Substitutions in a nanobody against a Streptomyces primase/polymerase protein

The target was a Streptomyces protein, or possibly one domain of it, annotated as containing a bifunctional DNA primase/polymerase N-terminal domain. The site was a mostly helical surface of aromatic, aliphatic and charged side chains. All structures and binding effects described here were computed, and none was measured.

Target sequence: MSTADVRQLTAWLAGPMPEAGQVLREWGRDPEATPVIALGARFEAVRIADAVVHAAVSSTAHATLAWFLAEYLQGAVIRDSGAYYALAPTRTARDWQAPASRCLGRGTGLAVPHPSRRQGPGAHWVVAPERVGDVCDPVRVADLARVGQERLLARPAPRRWPVSHAPAVLDGGAAT

Starting nanobody sequence: EVQLVESGGGLVQAGGSLRLSCVASGITLEYLILAWYRQPPGNERDWVATIGSKGTDYADSVKGRFTVSRDNAKNTLYLQMNSLEPEDTATYYCWDYLFKIWGQGTLVTVSS

Co-folded model of the target and the binder:
């Protein structure tokens, strides 16, 4: 990622001036800073508890989660304090109805790490933005939350039907 | 409730045709990688066909006779089965590769 690309991403994440100036200075002084960004101007965020996300993906492994969330949600995702925050388009909160999740919109804030911070401790990107506007598809985020809730409510006697005869997937990118 | 529900199975004579449906609820079928599997009586589940964003693939035993498709507006996956043979007798299941969700199955019986 070029220096110009990082600058464009940080400007987008920091939001509108004049507030963005302080955010950019905080990141400049300390790349581990997690300034609080006012939501609603450039993006919103859907909060999903980690247990819900882990149930939906059926994994707690960081590499599996990063791959799955990138492929399915198609936008940037932060992990912080026991939850995942999927960045979302503005006005998503107005009509948010999915269970086991809450969309944070105008009037709220989010601790946002520098785009280079890809691991903990603390707030970090599980799926880092690749370009300005890398927000998740709200329908896909709702699907994920719904699947996760269903699995958390399920009884512990799971159906273990292995897919022993599954062929290679045509889309070439699928991992097992 | 998140689920996949198959329908359209039944009794059909050899040489006949049947169309199976799998309706997704609580998830968006368009975003999934989907497959049909079948389980003949007393046997293991066998792969039949897969449909993903980049196309379709079929087991050799059904190529030219079966066609998988989907209607995203109806959130439904289809399996068109033509030139049916008694060996096609099985319970047919739809499967979502991403979230690993099975349907409950629909029985197809092909009489000679």
């Amino acid at each position: 990622m070029s220096t110009a690309d990082v600058r464009q991403l940080t400007a987008w994440l920091a939001g509108p001036m004049p507030e963005a100036g302080q955010v950019l200075r905080e990141w400049g002084r300390d790349p581990e800073a997690t300034p609080v960004i006012a939501l609603g101007a450039r993006f919103e965020a859907v909060r999903i508890a980690d247990a819900v996300v882990h149930a939906a993906v059926s994994s707690t492994a960081h590499a599996t989660l990063a791959w799955f969330l990138a492929e399915y949600l198609q936008g940037a995702v932060i992990r912080d304090s026991g939850a995942y925050y999927a960045l979302a388009p503005t006005r998503t909160a107005r009509d948010w109805q999915a269970p086991a999740s809450r969309c944070l919109g105008r009037g709220t804030g989010l601790a946002v790490p520098h785009p280079s911070r890809r691991q903990g401790p603390g707030a970090h990107w599980v799926v880092a933005p690749e370009r300005v506007g890398d927000v998740c598809d709200p329908v896909r985020v709702a699907d994920l939350a719904r699947v996760g809730q269903e699995r958390l409510l399920a009884r512990p006697a799971p159906r273990r039907w292995p897919v022993s005869h599954a062929p290679a997937v045509l889309d070439g990118g699928a991992a097992t | 409730e998140v689920q996949l529900v198959e329908s359209g199975g039944g009794l059909v004579q050899a040489g006949g045709s049947l169309r199976l449906s799998c309706v997704a609820s609580g998830i968006t079928l368009e975003y999934l990688i989907l497959a049909w599997y079948r389980q003949p009586p007393g046997n293991e589940r066998d792969w039949v066909a897969t449909i993903g964003s980049k196309g379709t693939d079929y087991a050799d035993s059904v190529k030219g006779r079966f066609t998988v498709s989907r209607d995203n507006a109806k959130n439904t996956l289809y399996l068109q089965m033509n030139s049916l043979e008694p060996e096609d007798t099985a319970t047919y299941y739809c499967w979502d590769y991403l979230f690993k969700i099975w349907g409950q199955g629909t029985l197809v019986t092909v009489s000679s």

Residues were numbered sequentially along each chain, without an antibody numbering scheme. The binder, a 112-residue nanobody, initially met the target around Phe68, Tyr72 and the stretch from Val139 to Arg151, and also along a segment nearer the C-terminus. Each step altered the template, meaning the best design up to that point.

The first step changed three residues in the binder's CDR3: tyrosine 97 to valine, phenylalanine 99 to valine and lysine 100 to arginine. Tyr97 had rested on target Val169, and Lys100 had grazed Arg151. Phe99 had sat among target Ala56, Phe68, Tyr72, Leu144 and Val147, its backbone hydrogen-bonded to Arg151. The variant was predicted to bind far worse and was dropped. It had no reliable pose. Losing aromatic bulk was a plausible cause, but the substitutions could not be judged separately.

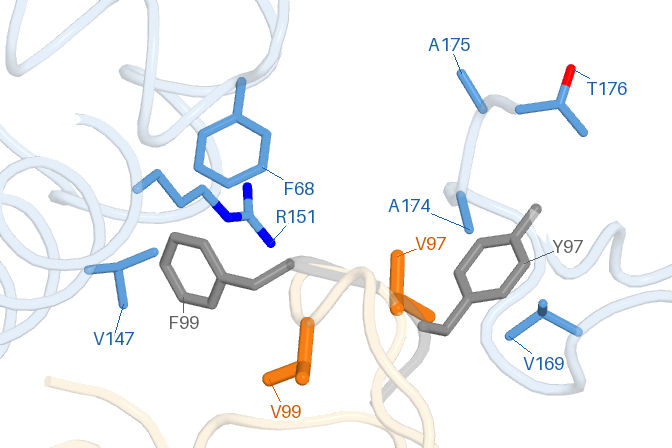
Tyrosine 97 to valine and phenylalanine 99 to valine, overlaid on the template's pose near target Phe68, Val147 and Val169, with old side chains gray, new ones orange and target residues blue. The close-ups each come from a single predicted structure, whose polar contacts are dashed; the text follows the consensus of the predictions, so the two can differ.

Next came leucine 98 to phenylalanine in CDR3, where the leucine had only brushed target Phe68 and Tyr72. This design was predicted to bind better and became the template. The new ring lay against Phe68, Glu71 and Tyr72, probably because its larger, flat face reached aromatic surface that leucine had left mostly uncovered. In the binder's framework, Arg45 gained a backbone hydrogen bond to target Ser164 and Trp102 met Val163, while in CDR1 Tyr31 lost contact with Tyr72.

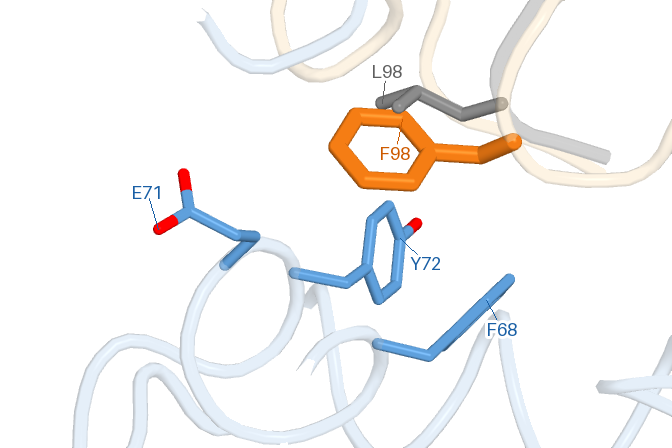
Leucine 98 to phenylalanine beside target Phe68, Glu71 and Tyr72.

The third step was aspartate 57 to proline in CDR2. The aspartate had leaned on target Leu170. Binding was predicted to be much weaker, and no convincing complex emerged. Proline lacks a backbone NH and restricts backbone angles, so it may have distorted this part of the nanobody.

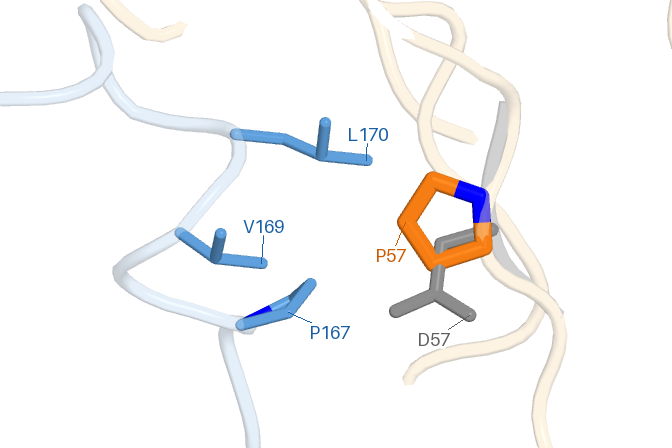
Aspartate 57 to proline, overlaid on the template's pose near target Pro167, Val169 and Leu170.

In CDR1, the substitution leucine 32 to isoleucine replaced a residue in marginal contact with target Tyr72. The variant was predicted to bind more weakly and was not kept. Ile32 made fuller contact with Tyr72, but binder Ile27 came away from target Asp143. Branching nearer the backbone may have disturbed the loop enough to outweigh the local gain.

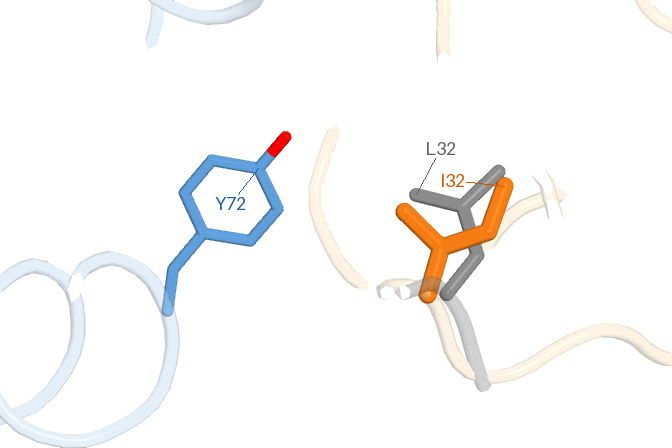
Leucine 32 to isoleucine beside target Tyr72.

The fifth step made phenylalanine 99 to valine alone, in the pocket lined by target Ala56, Phe68, Tyr72, Leu144 and Val147. It was predicted to bind far worse. No pose could be trusted, and valine was probably too short to fill the pocket. This substitution by itself could have accounted for the result of the first step.

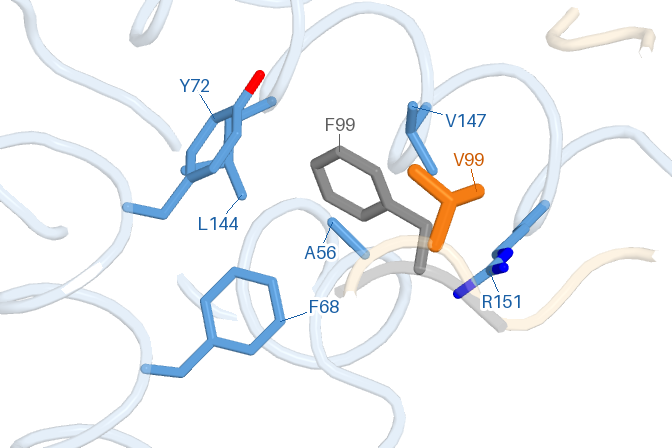
Phenylalanine 99 to valine, overlaid on the template's pose among target Ala56, Phe68, Tyr72, Leu144 and Val147.

Phenylalanine 99 to proline followed, at the residue that held both that pocket and the backbone hydrogen bond to target Arg151. The prediction was for much weaker binding, with no dependable placement on the target. Proline offered little bulk and may also have bent the backbone away from Arg151.

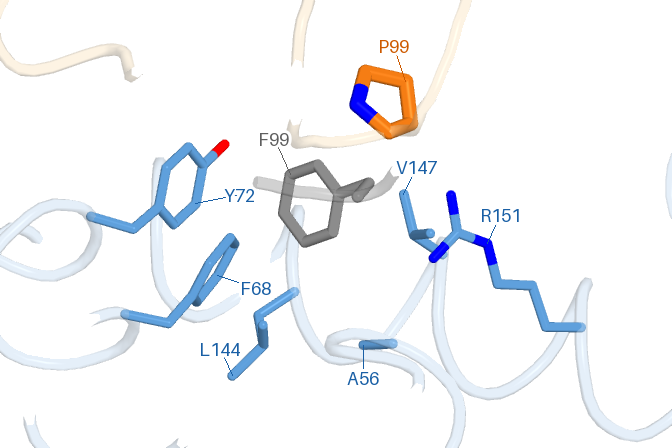
Phenylalanine 99 to proline among target Phe68, Tyr72, Val147 and Arg151.

Phenylalanine 99 to tyrosine added a hydroxyl to the ring lying against target Leu144, Val147 and their neighbours. The design was predicted to bind far worse. Its pose was uncertain, but a snug, largely nonpolar pocket would be expected to offer a hydroxyl little room and poor compensation for leaving water.

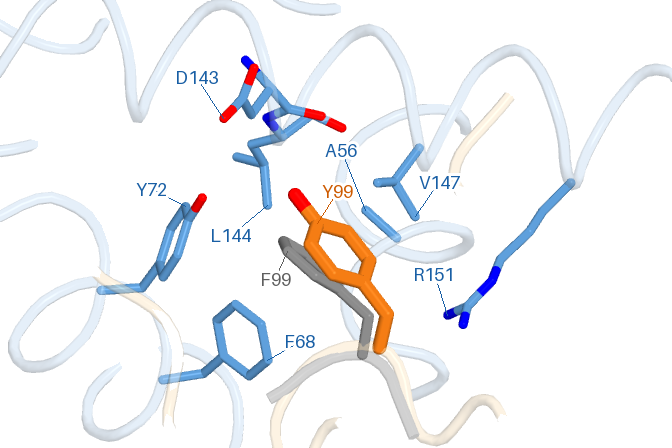
Phenylalanine 99 to tyrosine, overlaid on the template's pose near target Tyr72, Asp143, Leu144 and Val147.

The eighth step, phenylalanine 99 to methionine, put a flexible nonpolar chain where the ring had met target Phe68 and Tyr72. Predicted binding was much worse, again without a credible pose. Hydrophobicity alone seemed insufficient, and the pocket probably favored the flat, rigid shape of phenylalanine. The template kept Phe99.

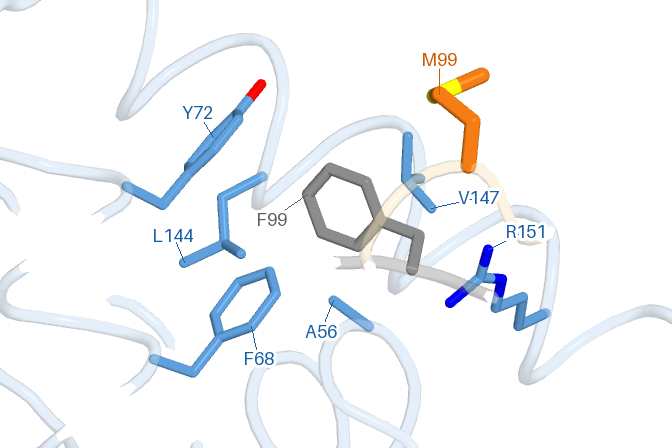
Phenylalanine 99 to methionine among target Ala56, Phe68, Tyr72, Leu144 and Val147.

Tyrosine 31 to glutamate altered a CDR1 residue that had covered target Val139 and Arg140. The variant was predicted to bind far more weakly and was discarded. Glu31 only skimmed Gln74 and Arg140, the pose moved, and binder Arg45 lost its bond to target Ser164. Although glutamate can pair with arginine, the ring's broad contact with the valine and the arginine side chain apparently mattered more.

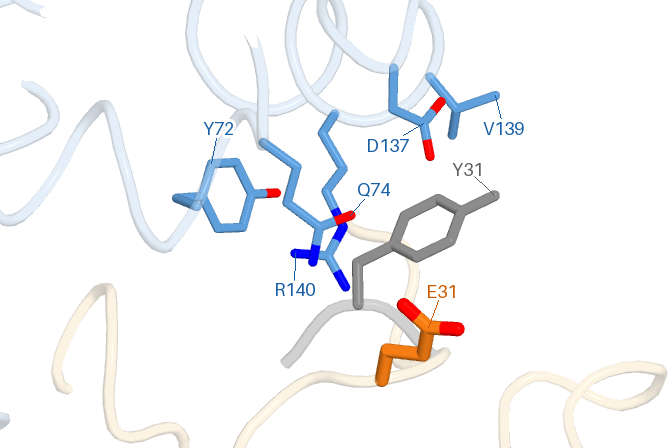
Tyrosine 31 to glutamate near target Gln74, Val139 and Arg140.

The tenth step combined tyrosine 31 to phenylalanine, lysine 54 to arginine and tyrosine 97 to lysine. In the template, Tyr31 lay on target Val139 and Arg140, Lys54 in CDR2 grazed Gly173, and Tyr97 lightly touched Ala166 and Pro167. The combination was predicted to bind more tightly, and all three substitutions were carried forward.

Phe31 kept the contacts with Val139 and Arg140, while neither Arg54 nor Lys97 had a consistent partner. The pose shifted, and binder Tyr37 and Arg45 let go of target Trp161, Val163 and Ser164, suggesting that those framework contacts were dispensable. No single substitution could be credited, and the contacts did not explain the gain.

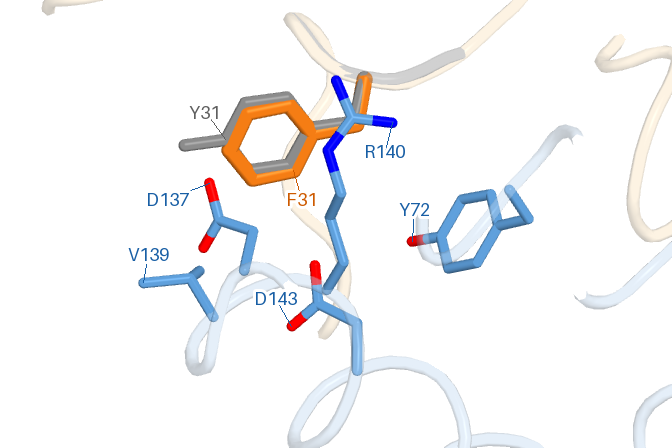
Tyrosine 31 to phenylalanine near target Tyr72, Val139 and Arg140, with the earlier binder overlaid on the new pose.

Isoleucine 27 to histidine came next, at a CDR1 residue that had rested against target Asp143. It was predicted to bind much worse and gave no reliable complex. A polar ring may have fitted poorly in the isoleucine's space, unsettling the adjacent binder residues Gly26 and Thr28, which hydrogen-bonded to target Arg146 and Asp143.

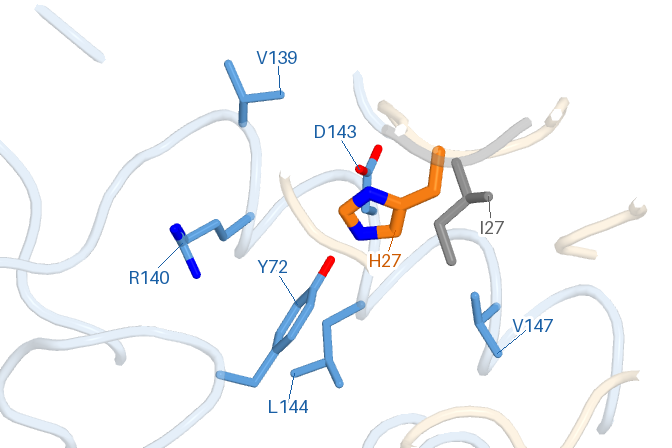
Isoleucine 27 to histidine, overlaid on the template's pose near target Asp143, Leu144 and Val147.

The twelfth step was phenylalanine 31 to methionine, replacing the ring over target Val139 and Arg140. Far weaker binding was predicted, and the binder found no well-defined position. Together with the glutamate result, this suggested that the patch needed a flat aromatic face.

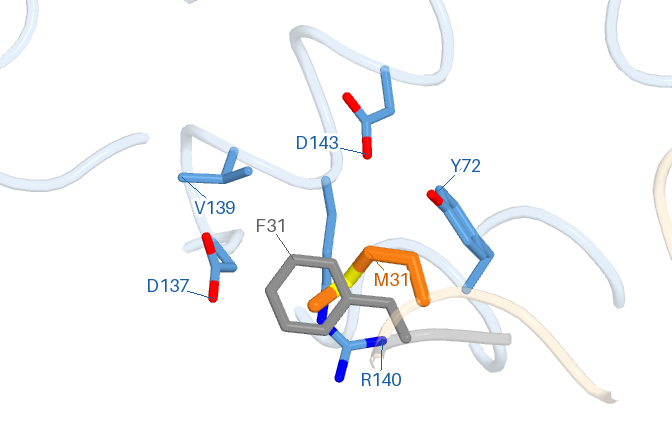
Phenylalanine 31 to methionine, overlaid on the template's pose near target Tyr72, Val139 and Arg140.

Phenylalanine 31 to methionine was then joined by phenylalanine 99 to leucine and isoleucine 101 to histidine. Phe31 had covered target Val139 and Arg140, Phe99 had filled its pocket, and Ile101 in CDR3 had just reached Arg151. This variant was predicted to bind far worse. It lacked a trustworthy pose, as Met31 alone had, so it said little about Leu99 or His101 individually.

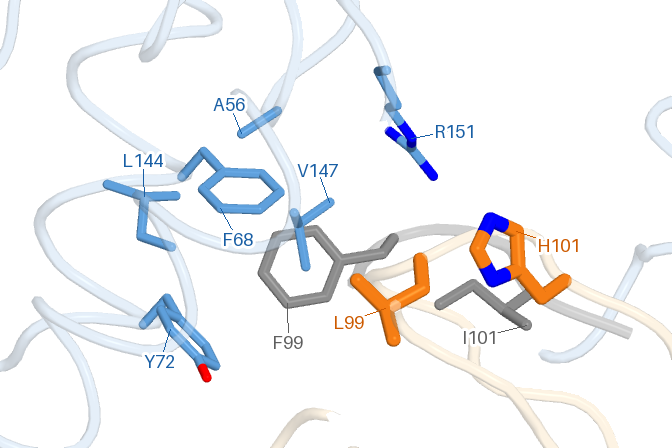
Phenylalanine 99 to leucine and isoleucine 101 to histidine, overlaid on the template's pose near target Phe68, Tyr72, Val147 and Arg151.

Aspartate 57 to glutamate lengthened a binder side chain that by then had no regular contact with the target. The design was predicted to bind about as well as the template, which stayed in place. Glu57 reached target Leu170 in a shifted pose. That contact seemed worth little, consistent with the earlier proline having acted through the backbone.

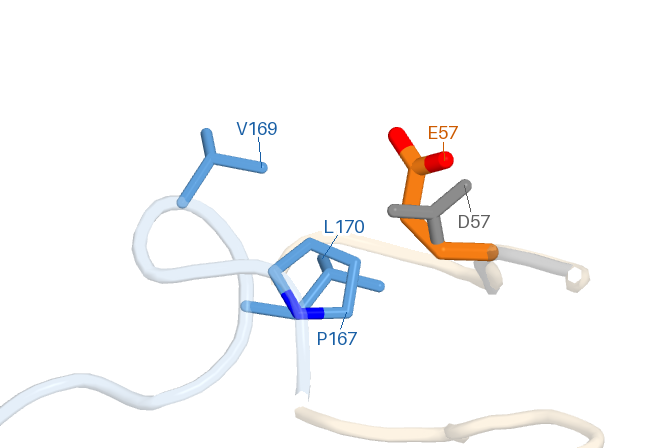
Aspartate 57 to glutamate near target Pro167, Val169 and Leu170, with the earlier binder overlaid on the new pose.

The fifteenth step, isoleucine 33 to lysine, changed a CDR1 residue with no stable target partner. The variant was predicted to bind better and became the template. The pose moved, but Lys33 had no stable partner either, so its contacts did not account for the improvement. Longer-range attraction to nearby target Glu71 was one possibility.

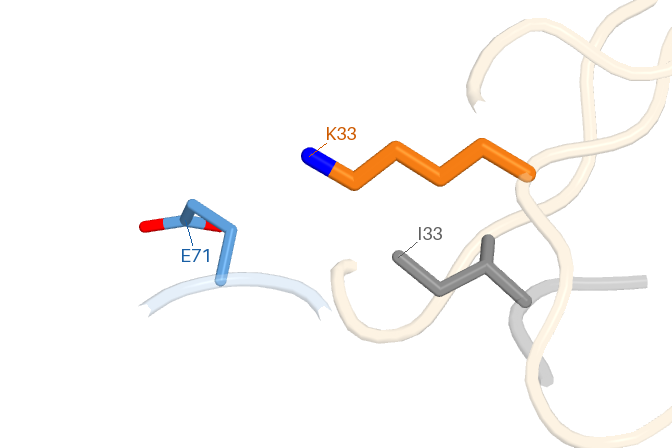
Isoleucine 33 to lysine near target Glu71.

Leucine 29 to valine shortened another CDR1 side chain that made no lasting target contact. Predicted binding was essentially unchanged, and the substitution was not adopted. Val29 also stayed clear of the target, which probably explained the tolerance. The pose shifted and binder Ile27 parted from target Asp143, so losing that contact was not always costly.

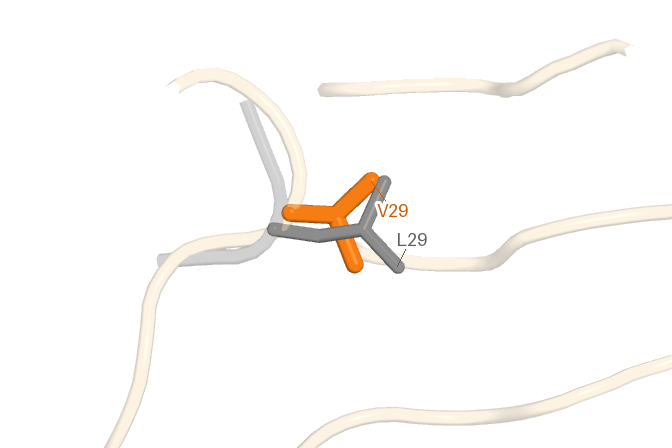
Leucine 29 to valine, with no target residue close enough to be drawn.

Phenylalanine 31 to tryptophan enlarged a ring that, in this template, touched target Tyr72, Val139 and Arg140. The design was predicted to bind worse and was set aside. Trp31 retained only Arg140, while binder Thr28 met Val139 in a shifted pose. The double ring was probably too bulky to sit as phenylalanine had.

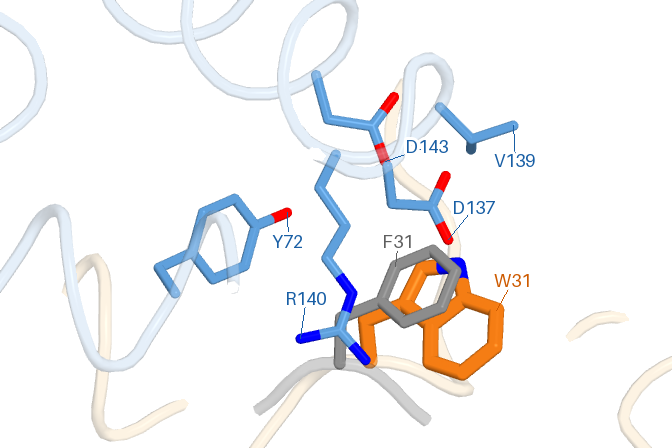
Phenylalanine 31 to tryptophan near target Tyr72, Val139 and Arg140.

The best design overall was the template from the fifteenth step. It carried tyrosine 31 to phenylalanine, isoleucine 33 to lysine, lysine 54 to arginine, tyrosine 97 to lysine and leucine 98 to phenylalanine. It was predicted to bind far better than the starting nanobody, with a confidently modelled interface.

Final nanobody sequence: EVQLVESGGGLVQAGGSLRLSCVASGITLEFLKLAWYRQPPGNERDWVATIGSRGTDYADSVKGRFTVSRDNAKNTLYLQMNSLEPEDTATYYCWDKFFKIWGQGTLVTVSS

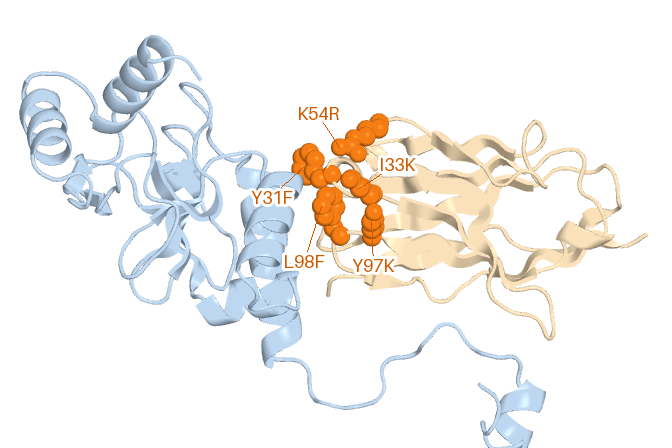
The whole final complex, with the target pale blue, the binder pale orange and side chains that differ from the start as orange spheres.

The predictions favored a binder that set three phenylalanines around target Tyr72. Phe99 filled the pocket it formed with Ala56, Phe68, Leu144 and Val147, and bonded through its backbone to Arg151. Phe98 covered Phe68 and Glu71. Position 31 suited a single aromatic ring over Val139 and Arg140. Alongside these, binder Gly26 and Thr28 hydrogen-bonded to target Arg146 and Asp143, and Ile27 rested on Asp143. In the framework, Val2 lay against target Arg146, Val147 and Glu150, and Tyr93 against Pro162. Lysine was favored at binder position 33, for reasons that remained unclear.

The predictions argued against smaller, flexible or hydroxyl-bearing replacements at binder position 99, and against glutamate, methionine or tryptophan at 31. They also disfavored histidine at 27, isoleucine at 32 and proline at 57.